The target is a type 1 fimbrial protein from Pseudomonadaceae.

Target sequence: MNKVLITGLLSALAATPAFAYDAQVEINGMVLTESCTINGSGTAPVPINVPMSSINKNALNKVGDWALNTPFKLSLTNCPDSVKIVWEKMANVDGSTGALVNTVAGTNAQIRVLDDTFTPINMNADVGRIVTGGSAELTYYGQYYAKVVPVVPGEIKTFGYITLQY

Starting minibinder sequence: MRIEAVPQYAKLNDGIDALIVVEVQVIDDETDEILSVENFQVKIIGGGPSEEELEARAEALAEAAEALVRQ

Modelled complex:
Amino acid sequence: MNKVLITGLLSALAATPAFAYDAQVEINGMVLTESCTINGSGTAPVPINVPMSSINKNALNKVGDWALNTPFKLSLTNCPDSVKIVWEKMANVDGSTGALVNTVAGTNAQIRVLDDTFTPINMNADVGRIVTGGSAELTYYGQYYAKVVPVVPGEIKTFGYITLQY
Amino acid sequence: MRIEAVPQYAKLNDGIDALIVVEVQVIDDETDEILSVENFQVKIIGGGPSEEELEARAEALAEAAEALVRQ
Repeated sequence: MNKVLITGLLSALAATPAFAYDAQVEINGMVLTESCTINGSGTAPVPINVPMSSINKNALNKVGDWALNTPFKLSLTNCPDSVKIVWEKMANVDGSTGALVNTVAGTNAQIRVLDDTFTPINMNADVGRIVTGGSAELTYYGQYYAKVVPVVPGEIKTFGYITLQY
Repeated sequence: MRIEAVPQYAKLNDGIDALIVVEVQVIDDETDEILSVENFQVKIIGGGPSEEELEARAEALAEAAEALVRQ
């Protein structure tokens, strides 16, 4: 009489999320008391994903080269009469370019965020953008940027924060 | 390989001026990888161009920019 005890091996499922994007710019906002609804959400922080198409490093072959103005929008509703939208200085903001630095192993390309005039936002010192009238739709662009060359190929994943000031 | 021109525009100075940008992309047909880019811009001073006018001018710049890169 042979009974085999099968000891179940419980494998701890420690999977880190894997993103199959060529580039991803994650943007977080902070909603304060008596604040706007952002992109239909009243719950802060509101995630905004900006997937960008892949590029070859040869698209960024000189210092200061840029590629792909990828639009994204911030839709504000139910705001007070006046609100200011400010991009925050974060640890991953480059002190000289004001752009977003890659937060994962991969490319040394940066992401610049442009306003709706195609002007790069310096996140070291963003003066902000005033919205009145209780609602607005703001367009921004994510853009590949070469602070240094050669640009090393690889993944980019980065993030920025928007604060609404009332 | 294919060549695509991507036009975009913005109004400046309370709509009195405008900026048109065109990115001309060289794309690998099999992988859809953007192999290289060339950027072109035109700034329009004055005239308060309408959205319809800007769209038409952006398409015209895109066509011209694509032709230059094809050379």

All structures and binding effects described here are computed predictions, and none has been measured.

Q: What does p.Val21Ile/p.Ser36Asp/p.Asn39Thr do to the starting binder?

A: It is predicted to strengthen binding, and it becomes the baseline, the design that edits are made on and compared with. On binder strand 2, Ile21 rests against target Phe118 as valine did, with an extra carbon to offer the ring. On strand 3, Asp36 grazes target Asn58 and Ala59, while Thr39 stays against target Trp66 but gives up asparagine's hydrogen bond to its backbone. The binder's unedited Glu23 gains contact with Trp66 and a hydrogen bond to the backbone of target Asn69. A closer fit around the aromatic rings may explain the gain, though no single edit can be credited.

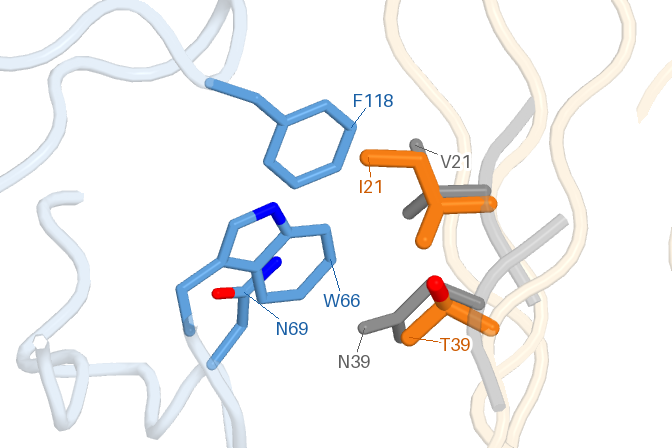
Edits p.Val21Ile/p.Asn39Thr beside target Trp66, Asn69 and Phe118, with old side chains gray, new ones orange and target residues blue. Throughout, dashed lines are the polar contacts of just the one model drawn; a bond that most other predictions lack is treated as absent in the text.

Q: How does the baseline respond to p.Gln8Val/p.Ala10Gln/p.Gln25Pro?

A: These edits are expected to reduce affinity sharply and are dropped. No reliable bound structure emerges, so any explanation rests on the old contacts. On binder strand 1, Gln8 hydrogen-bonds to the side chain and backbone of target Asn69, which valine's side chain cannot do. Binder Ala10 lies against target Thr117 and Phe118, where glutamine may be too large. Proline at position 25, lacking a backbone NH, could also disturb strand 2.

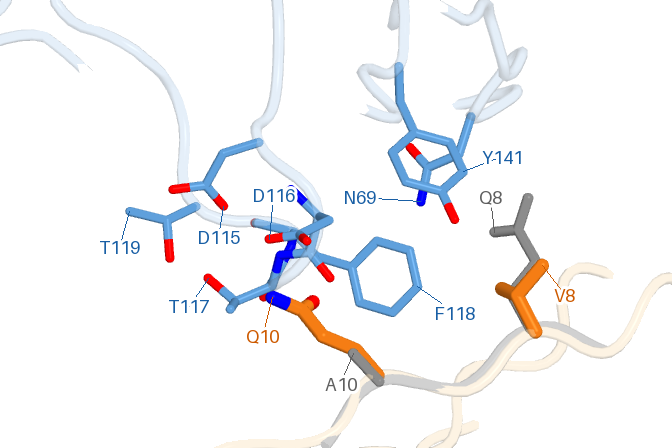
Edits p.Gln8Val/p.Ala10Gln laid onto the baseline pose, near target Asn69, Thr117 and Phe118.

Q: What follows from p.Gln8Asn/p.Tyr9Arg/p.Glu23Leu?

A: The combination is predicted to weaken binding greatly, leaving no dependable pose, and the baseline stands. Asparagine keeps the amide of binder Gln8 but is a carbon shorter and may not reach target Asn69. Leucine cannot reproduce the hydrogen bonds from binder Glu23 to the target backbone at Leu68 and Asn69. Binder Tyr9 only brushes target Phe118, so its part is less clear.

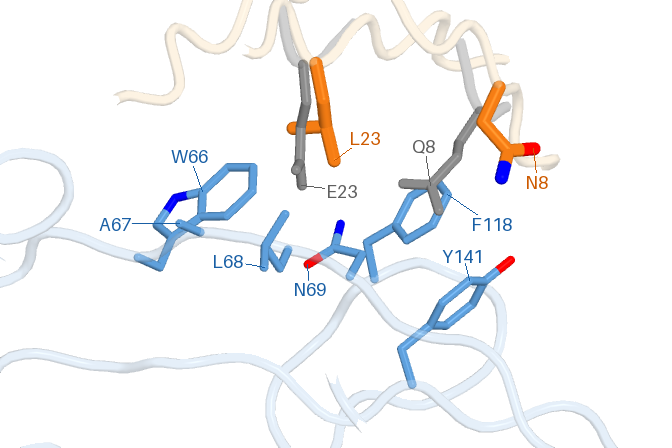
Edits p.Gln8Asn/p.Glu23Leu overlaid on the baseline pose, with target Trp66, Leu68, Asn69 and Phe118.

Q: What is the effect of p.Leu12Gln alone?

A: Predicted affinity is essentially unchanged, so the baseline keeps leucine. Both side chains lie against target Thr117 from strand 1, and glutamine adds a hydrogen bond to its backbone. Meanwhile, binder Glu23 loses contact with target Trp66. These changes may cancel, or the new bond may be worth little more than the bonds to water it replaces.

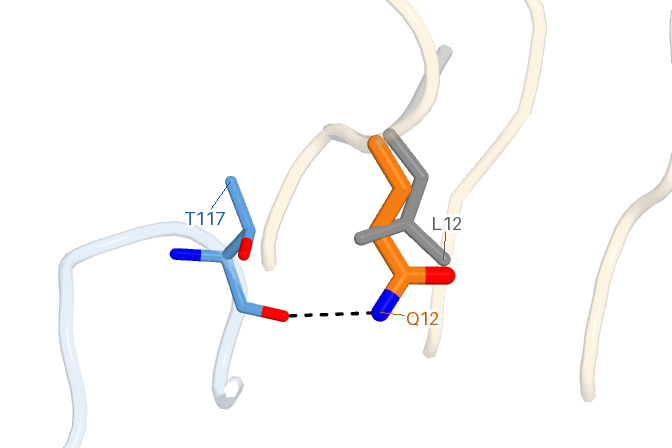
Edit p.Leu12Gln beside target Thr117, with the old binder laid onto the new pose.

Q: How does the strand 3 variant p.Ile34Tyr/p.Leu35His/p.Val37Phe fare?

A: It is expected to reduce affinity severely and is set aside. In the baseline, binder Ile34 nestles against target Ile55 and Leu68 and pairs its backbone with target Asn56. Binder Val37 meets target Ala59 and Ala67, while binder Leu35 is peripheral. Isoleucine and valine are compact and favor strands, so rings in their place may crowd this patch, although the variant cannot be placed firmly enough to tell.

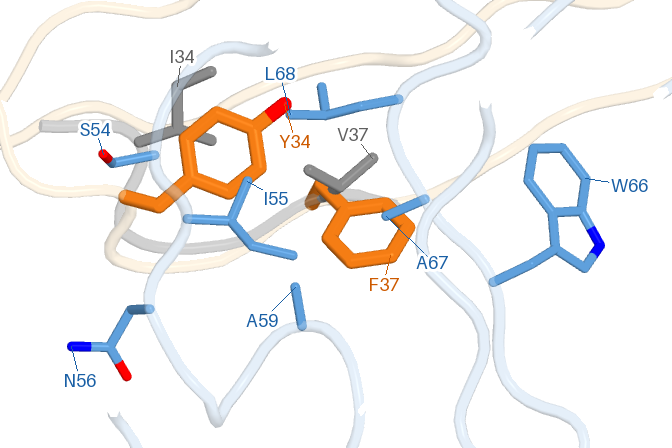
Edits p.Ile34Tyr/p.Val37Phe laid onto the baseline pose, among target Ile55, Asn56, Ala59, Ala67 and Leu68.

Q: What happens with p.Ile16Lys/p.Ile21Val/p.Thr39Asn?

A: This variant is predicted to weaken binding markedly and is not kept. It restores the starting residues facing target Phe118 and Trp66, which may undo the earlier gain. Yet the starting binder has a defined pose with those residues, and this variant has none that can be trusted. Lysine at binder position 16 may therefore contribute, even though Ile16 makes no lasting target contact.

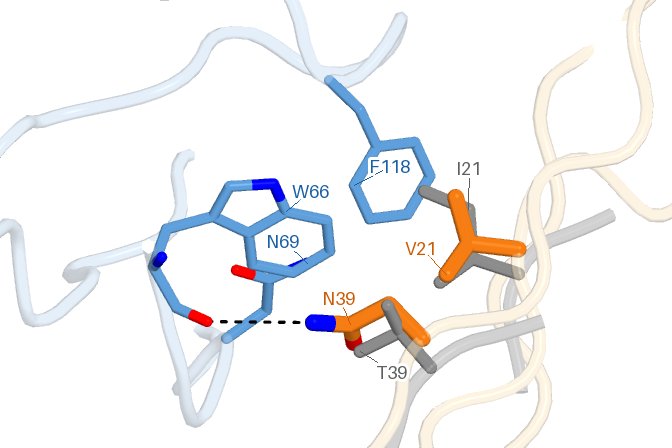
Edits p.Ile21Val/p.Thr39Asn with target Trp66, Asn69 and Phe118.

Q: Where does p.Gln8His/p.Leu19Tyr/p.Ile21Leu leave the binder?

A: The edits are expected to reduce affinity greatly, so the baseline holds. All three binder positions border target Phe118, Leu19 only lightly. With the new arrangement uncertain, one possibility is that histidine's rigid ring cannot match glutamine's bonds to target Asn69. Another is that bulky tyrosine and differently branched leucine spoil the fit around Phe118.

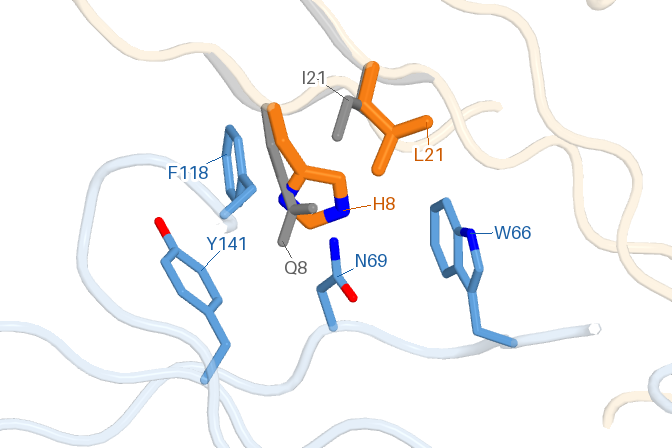
Edits p.Gln8His/p.Ile21Leu superimposed on the baseline pose, near target Trp66, Asn69 and Phe118.

Q: What comes of p.Leu12Gln/p.Glu33Val/p.Leu35Met?

A: Together they are expected to enhance affinity, and all three enter the baseline. Binder Glu33 only skims target Asn56 in the previous baseline, whereas Val33 settles against target Ser54 and Ile55. Flexible Met35 makes fuller contact with Asn56 than leucine did, and Gln12 again bonds to the backbone of target Thr117. Binder Val37 loosens from target Ala67. Since p.Leu12Gln alone makes little difference, the added nonpolar packing on strand 3 is the likelier cause.

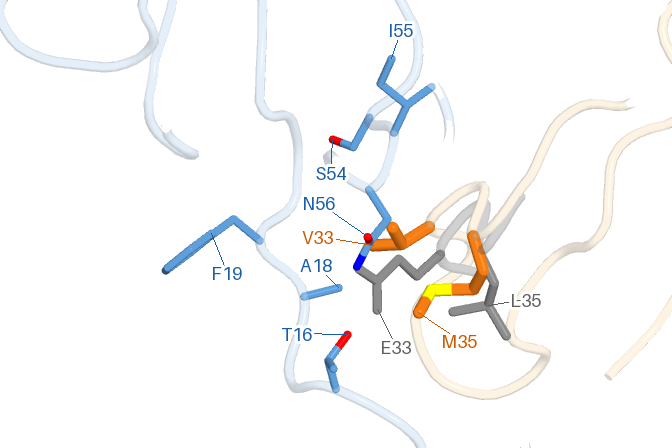
Edits p.Glu33Val/p.Leu35Met near target Ser54, Ile55 and Asn56, with the old binder laid onto the new pose.

Q: How does p.Gln8Ile/p.Glu38Asp/p.Leu68Tyr compare with this baseline?

A: It is predicted to weaken binding substantially, gives no convincing complex, and is discarded. Neither Glu38 nor the binder's own Leu68, in its helix, steadily touches the target. Suspicion therefore falls on Ile8, whose side chain cannot hydrogen-bond to target Asn69, though the other edits could affect the binder's fold.

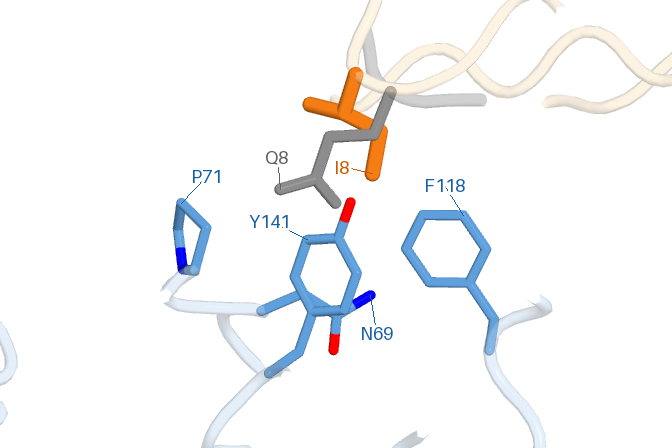
Edit p.Gln8Ile with target Asn69, Pro71, Phe118 and Tyr141.

Q: What does p.Gln12Glu/p.Val37Ala/p.Gln71Leu change?

A: It is expected to reduce affinity steeply, and the baseline stays. The bound position is unresolved, but glutamate lacks the amide NH that binder Gln12 may donate to the backbone of target Thr117, and it brings negative charge toward the loop holding target Asp116. Alanine at binder position 37 would thin an already light contact with target Ala59, Ala67 and Leu68. The binder's terminal Gln71 has no regular target partner.

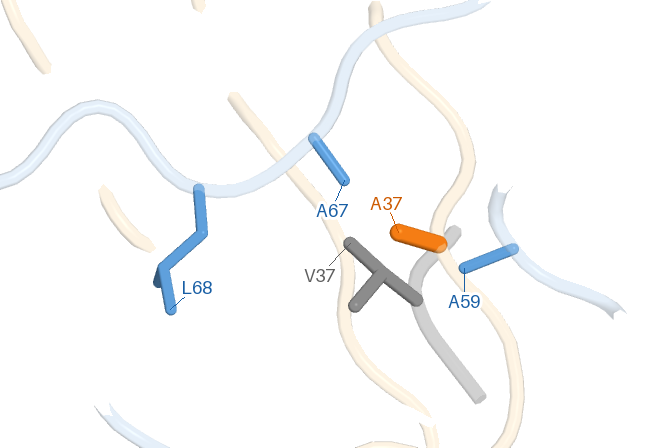
Edit p.Val37Ala facing target Ala59, Ala67 and Leu68.

Q: What is the result of p.Gln8Asn/p.Thr31Val/p.Asp36Met?

A: These edits are predicted to weaken binding by a wide margin and are left behind. Binder Thr31 sits in a loop without steady target contact, and Asp36 only grazes target Asn58 and Ala59. No trustworthy pose is available, but shortening binder Gln8 again accompanies a large loss, suggesting that reaching target Asn69 takes length as well as an amide.

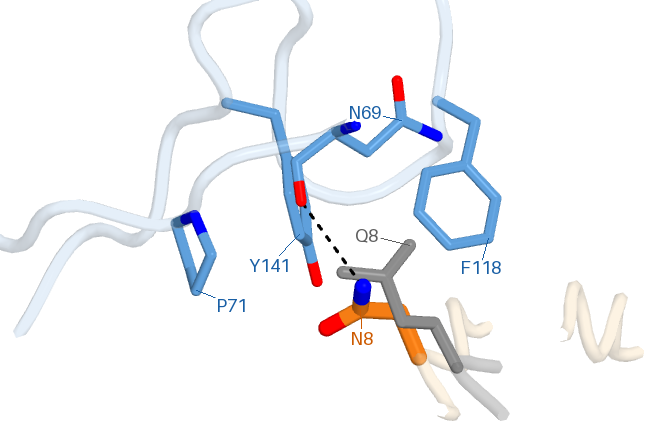
Edit p.Gln8Asn beside target Asn69, Pro71, Phe118 and Tyr141.

Q: How does the binder take p.Met1Leu/p.Ile21Glu/p.Ile34Trp?

A: The set is expected to reduce affinity drastically and is not adopted. In the baseline, binder Ile21 lies against target Trp66 and Phe118, a costly place to bury a carboxylate. Binder Ile34 fits against target Ile55 and Leu68, where tryptophan might pry apart the backbone pairing with target Ser54 and Asn56. Either could explain why no clear complex emerges, whereas binder Met1 has no stable contact to lose.

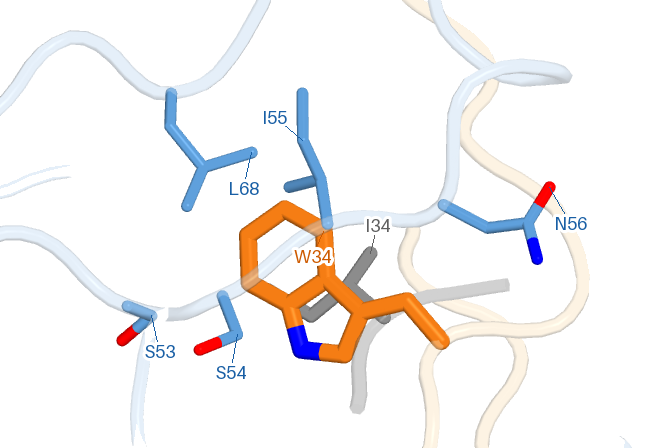
Edit p.Ile34Trp laid onto the baseline pose, with target Ser54, Ile55, Asn56 and Leu68.

Q: What about p.Gln12Asn/p.Asp36Ala/p.Lys43Gln?

A: This variant is predicted to weaken binding, plainly but not drastically, and the baseline is retained. The shorter binder Asn12 loses the bond to the backbone of target Thr117 and scarcely reaches that residue. Since leucine serves about as well as glutamine, reach may matter more than the bond. Binder Ala36 also gives up light contact with target Asn58 and Ala59, while position 43 has no steady contact either way.

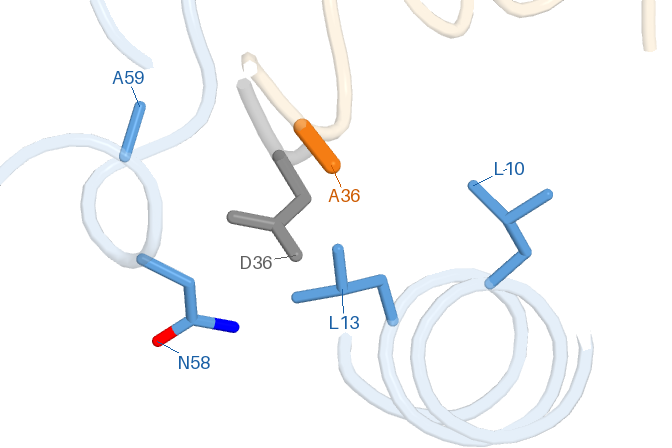
Edit p.Asp36Ala with target Leu10, Leu13, Asn58 and Ala59.

Q: How does p.Gln8Ile/p.Ala10Lys/p.Arg70Phe turn out?

A: It is expected to reduce affinity heavily, has no well-defined pose, and is dropped. Isoleucine again removes the binder amide that engages target Asn69. Lysine puts a long, charged chain where small Ala10 meets target Thr117 and Phe118, possibly compounding the loss. Arg70, in the binder's helix, makes no persistent target contact.

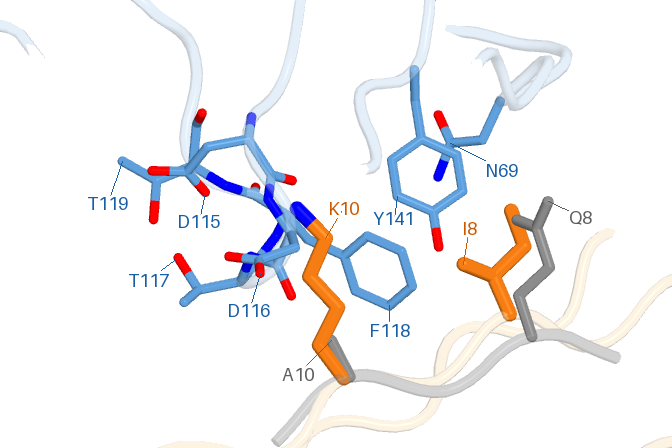
Edits p.Gln8Ile/p.Ala10Lys overlaid on the baseline pose, near target Asn69, Thr117 and Phe118.

Q: What effect does p.Gln12Met/p.Ile21Arg/p.Lys43Arg have?

A: The edits are predicted to weaken binding severely, and none is carried forward. Although the complex is too uncertain to inspect, arginine probably fits poorly where binder Ile21 meets target Trp66 and Phe118. Charge of either sign there has now accompanied a large loss. Binder Met12 also forfeits the side-chain bond to target Thr117, while the edit at position 43 is conservative and outside the steady contacts.

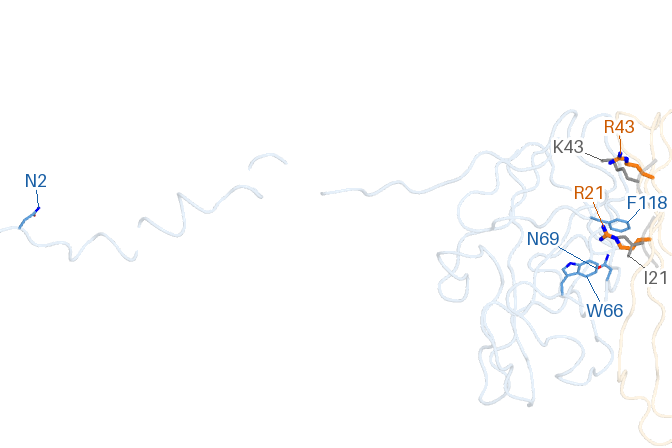
Edits p.Ile21Arg/p.Lys43Arg with target Asn2, Trp66, Asn69 and Phe118.

Q: What does p.Val26Tyr do on its own?

A: It is predicted to strengthen binding and joins the baseline. Neither valine nor tyrosine at this strand 2 position holds a contact with the target. Elsewhere, binder Val37 closes onto target Ala59, and binder Glu23 loses its hydrogen bond to the backbone of target Asn69. An indirect effect on the binder's sheet is possible, but the contacts do not explain the gain.

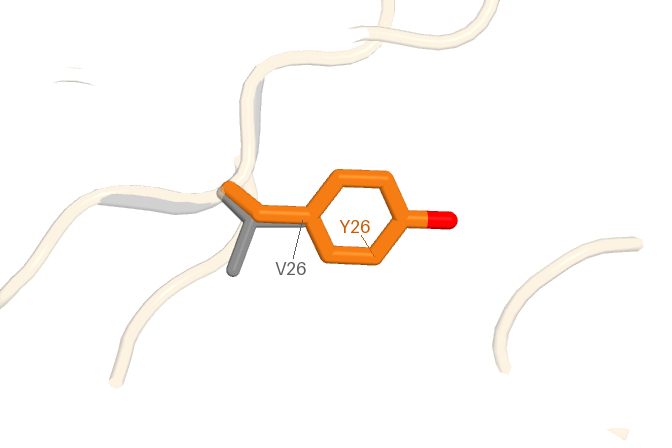
Edit p.Val26Tyr, with no target residue near enough to draw.

The best design carries p.Leu12Gln/p.Val21Ile/p.Val26Tyr/p.Glu33Val/p.Leu35Met/p.Ser36Asp/p.Asn39Thr. It is predicted to bind far more strongly than the starting binder, through a confidently modelled interface.

Its sequence: MRIEAVPQYAKQNDGIDALIIVEVQYIDDETDVIMDVETFQVKIIGGGPSEEELEARAEALAEAAEALVRQ

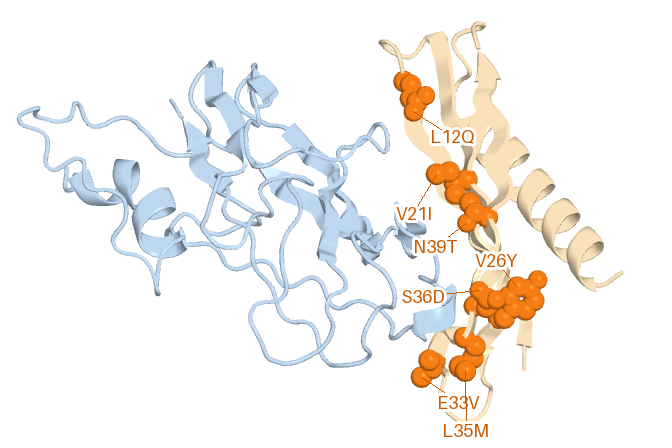
The whole final complex, with the target pale blue, the binder pale orange and side chains that differ from the start as orange spheres.

Against this target, the predictions favor binder strands that combine close nonpolar packing with hydrogen bonds to the backbone of the target's loops. Target Trp66 and Phe118 are covered by uncharged binder residues: small Ala10, aliphatic Leu19 and Ile21, and compact Thr39. On strand 3, binder Ile34 pairs its backbone with target Ser54 and Asn56 and rests on target Ile55 and Leu68, supported by the binder's nonpolar Val33, Met35 and Val37.

The favored polar anchors are binder Gln8, a long amide reaching target Asn69, and binder Glu23, bonded to the backbone of target Leu68. Binder position 12 accepts leucine or glutamine against target Thr117, and tyrosine is preferred to valine at position 26 for reasons that remain unclear.

The predictions argue against replacing binder Gln8 or Glu23, enlarging Ala10, charging position 21, shortening position 12, or putting aromatic rings at positions 34 and 37. Each of these cautions is inferred from variants with several edits, and the one about Gln8 recurs most often.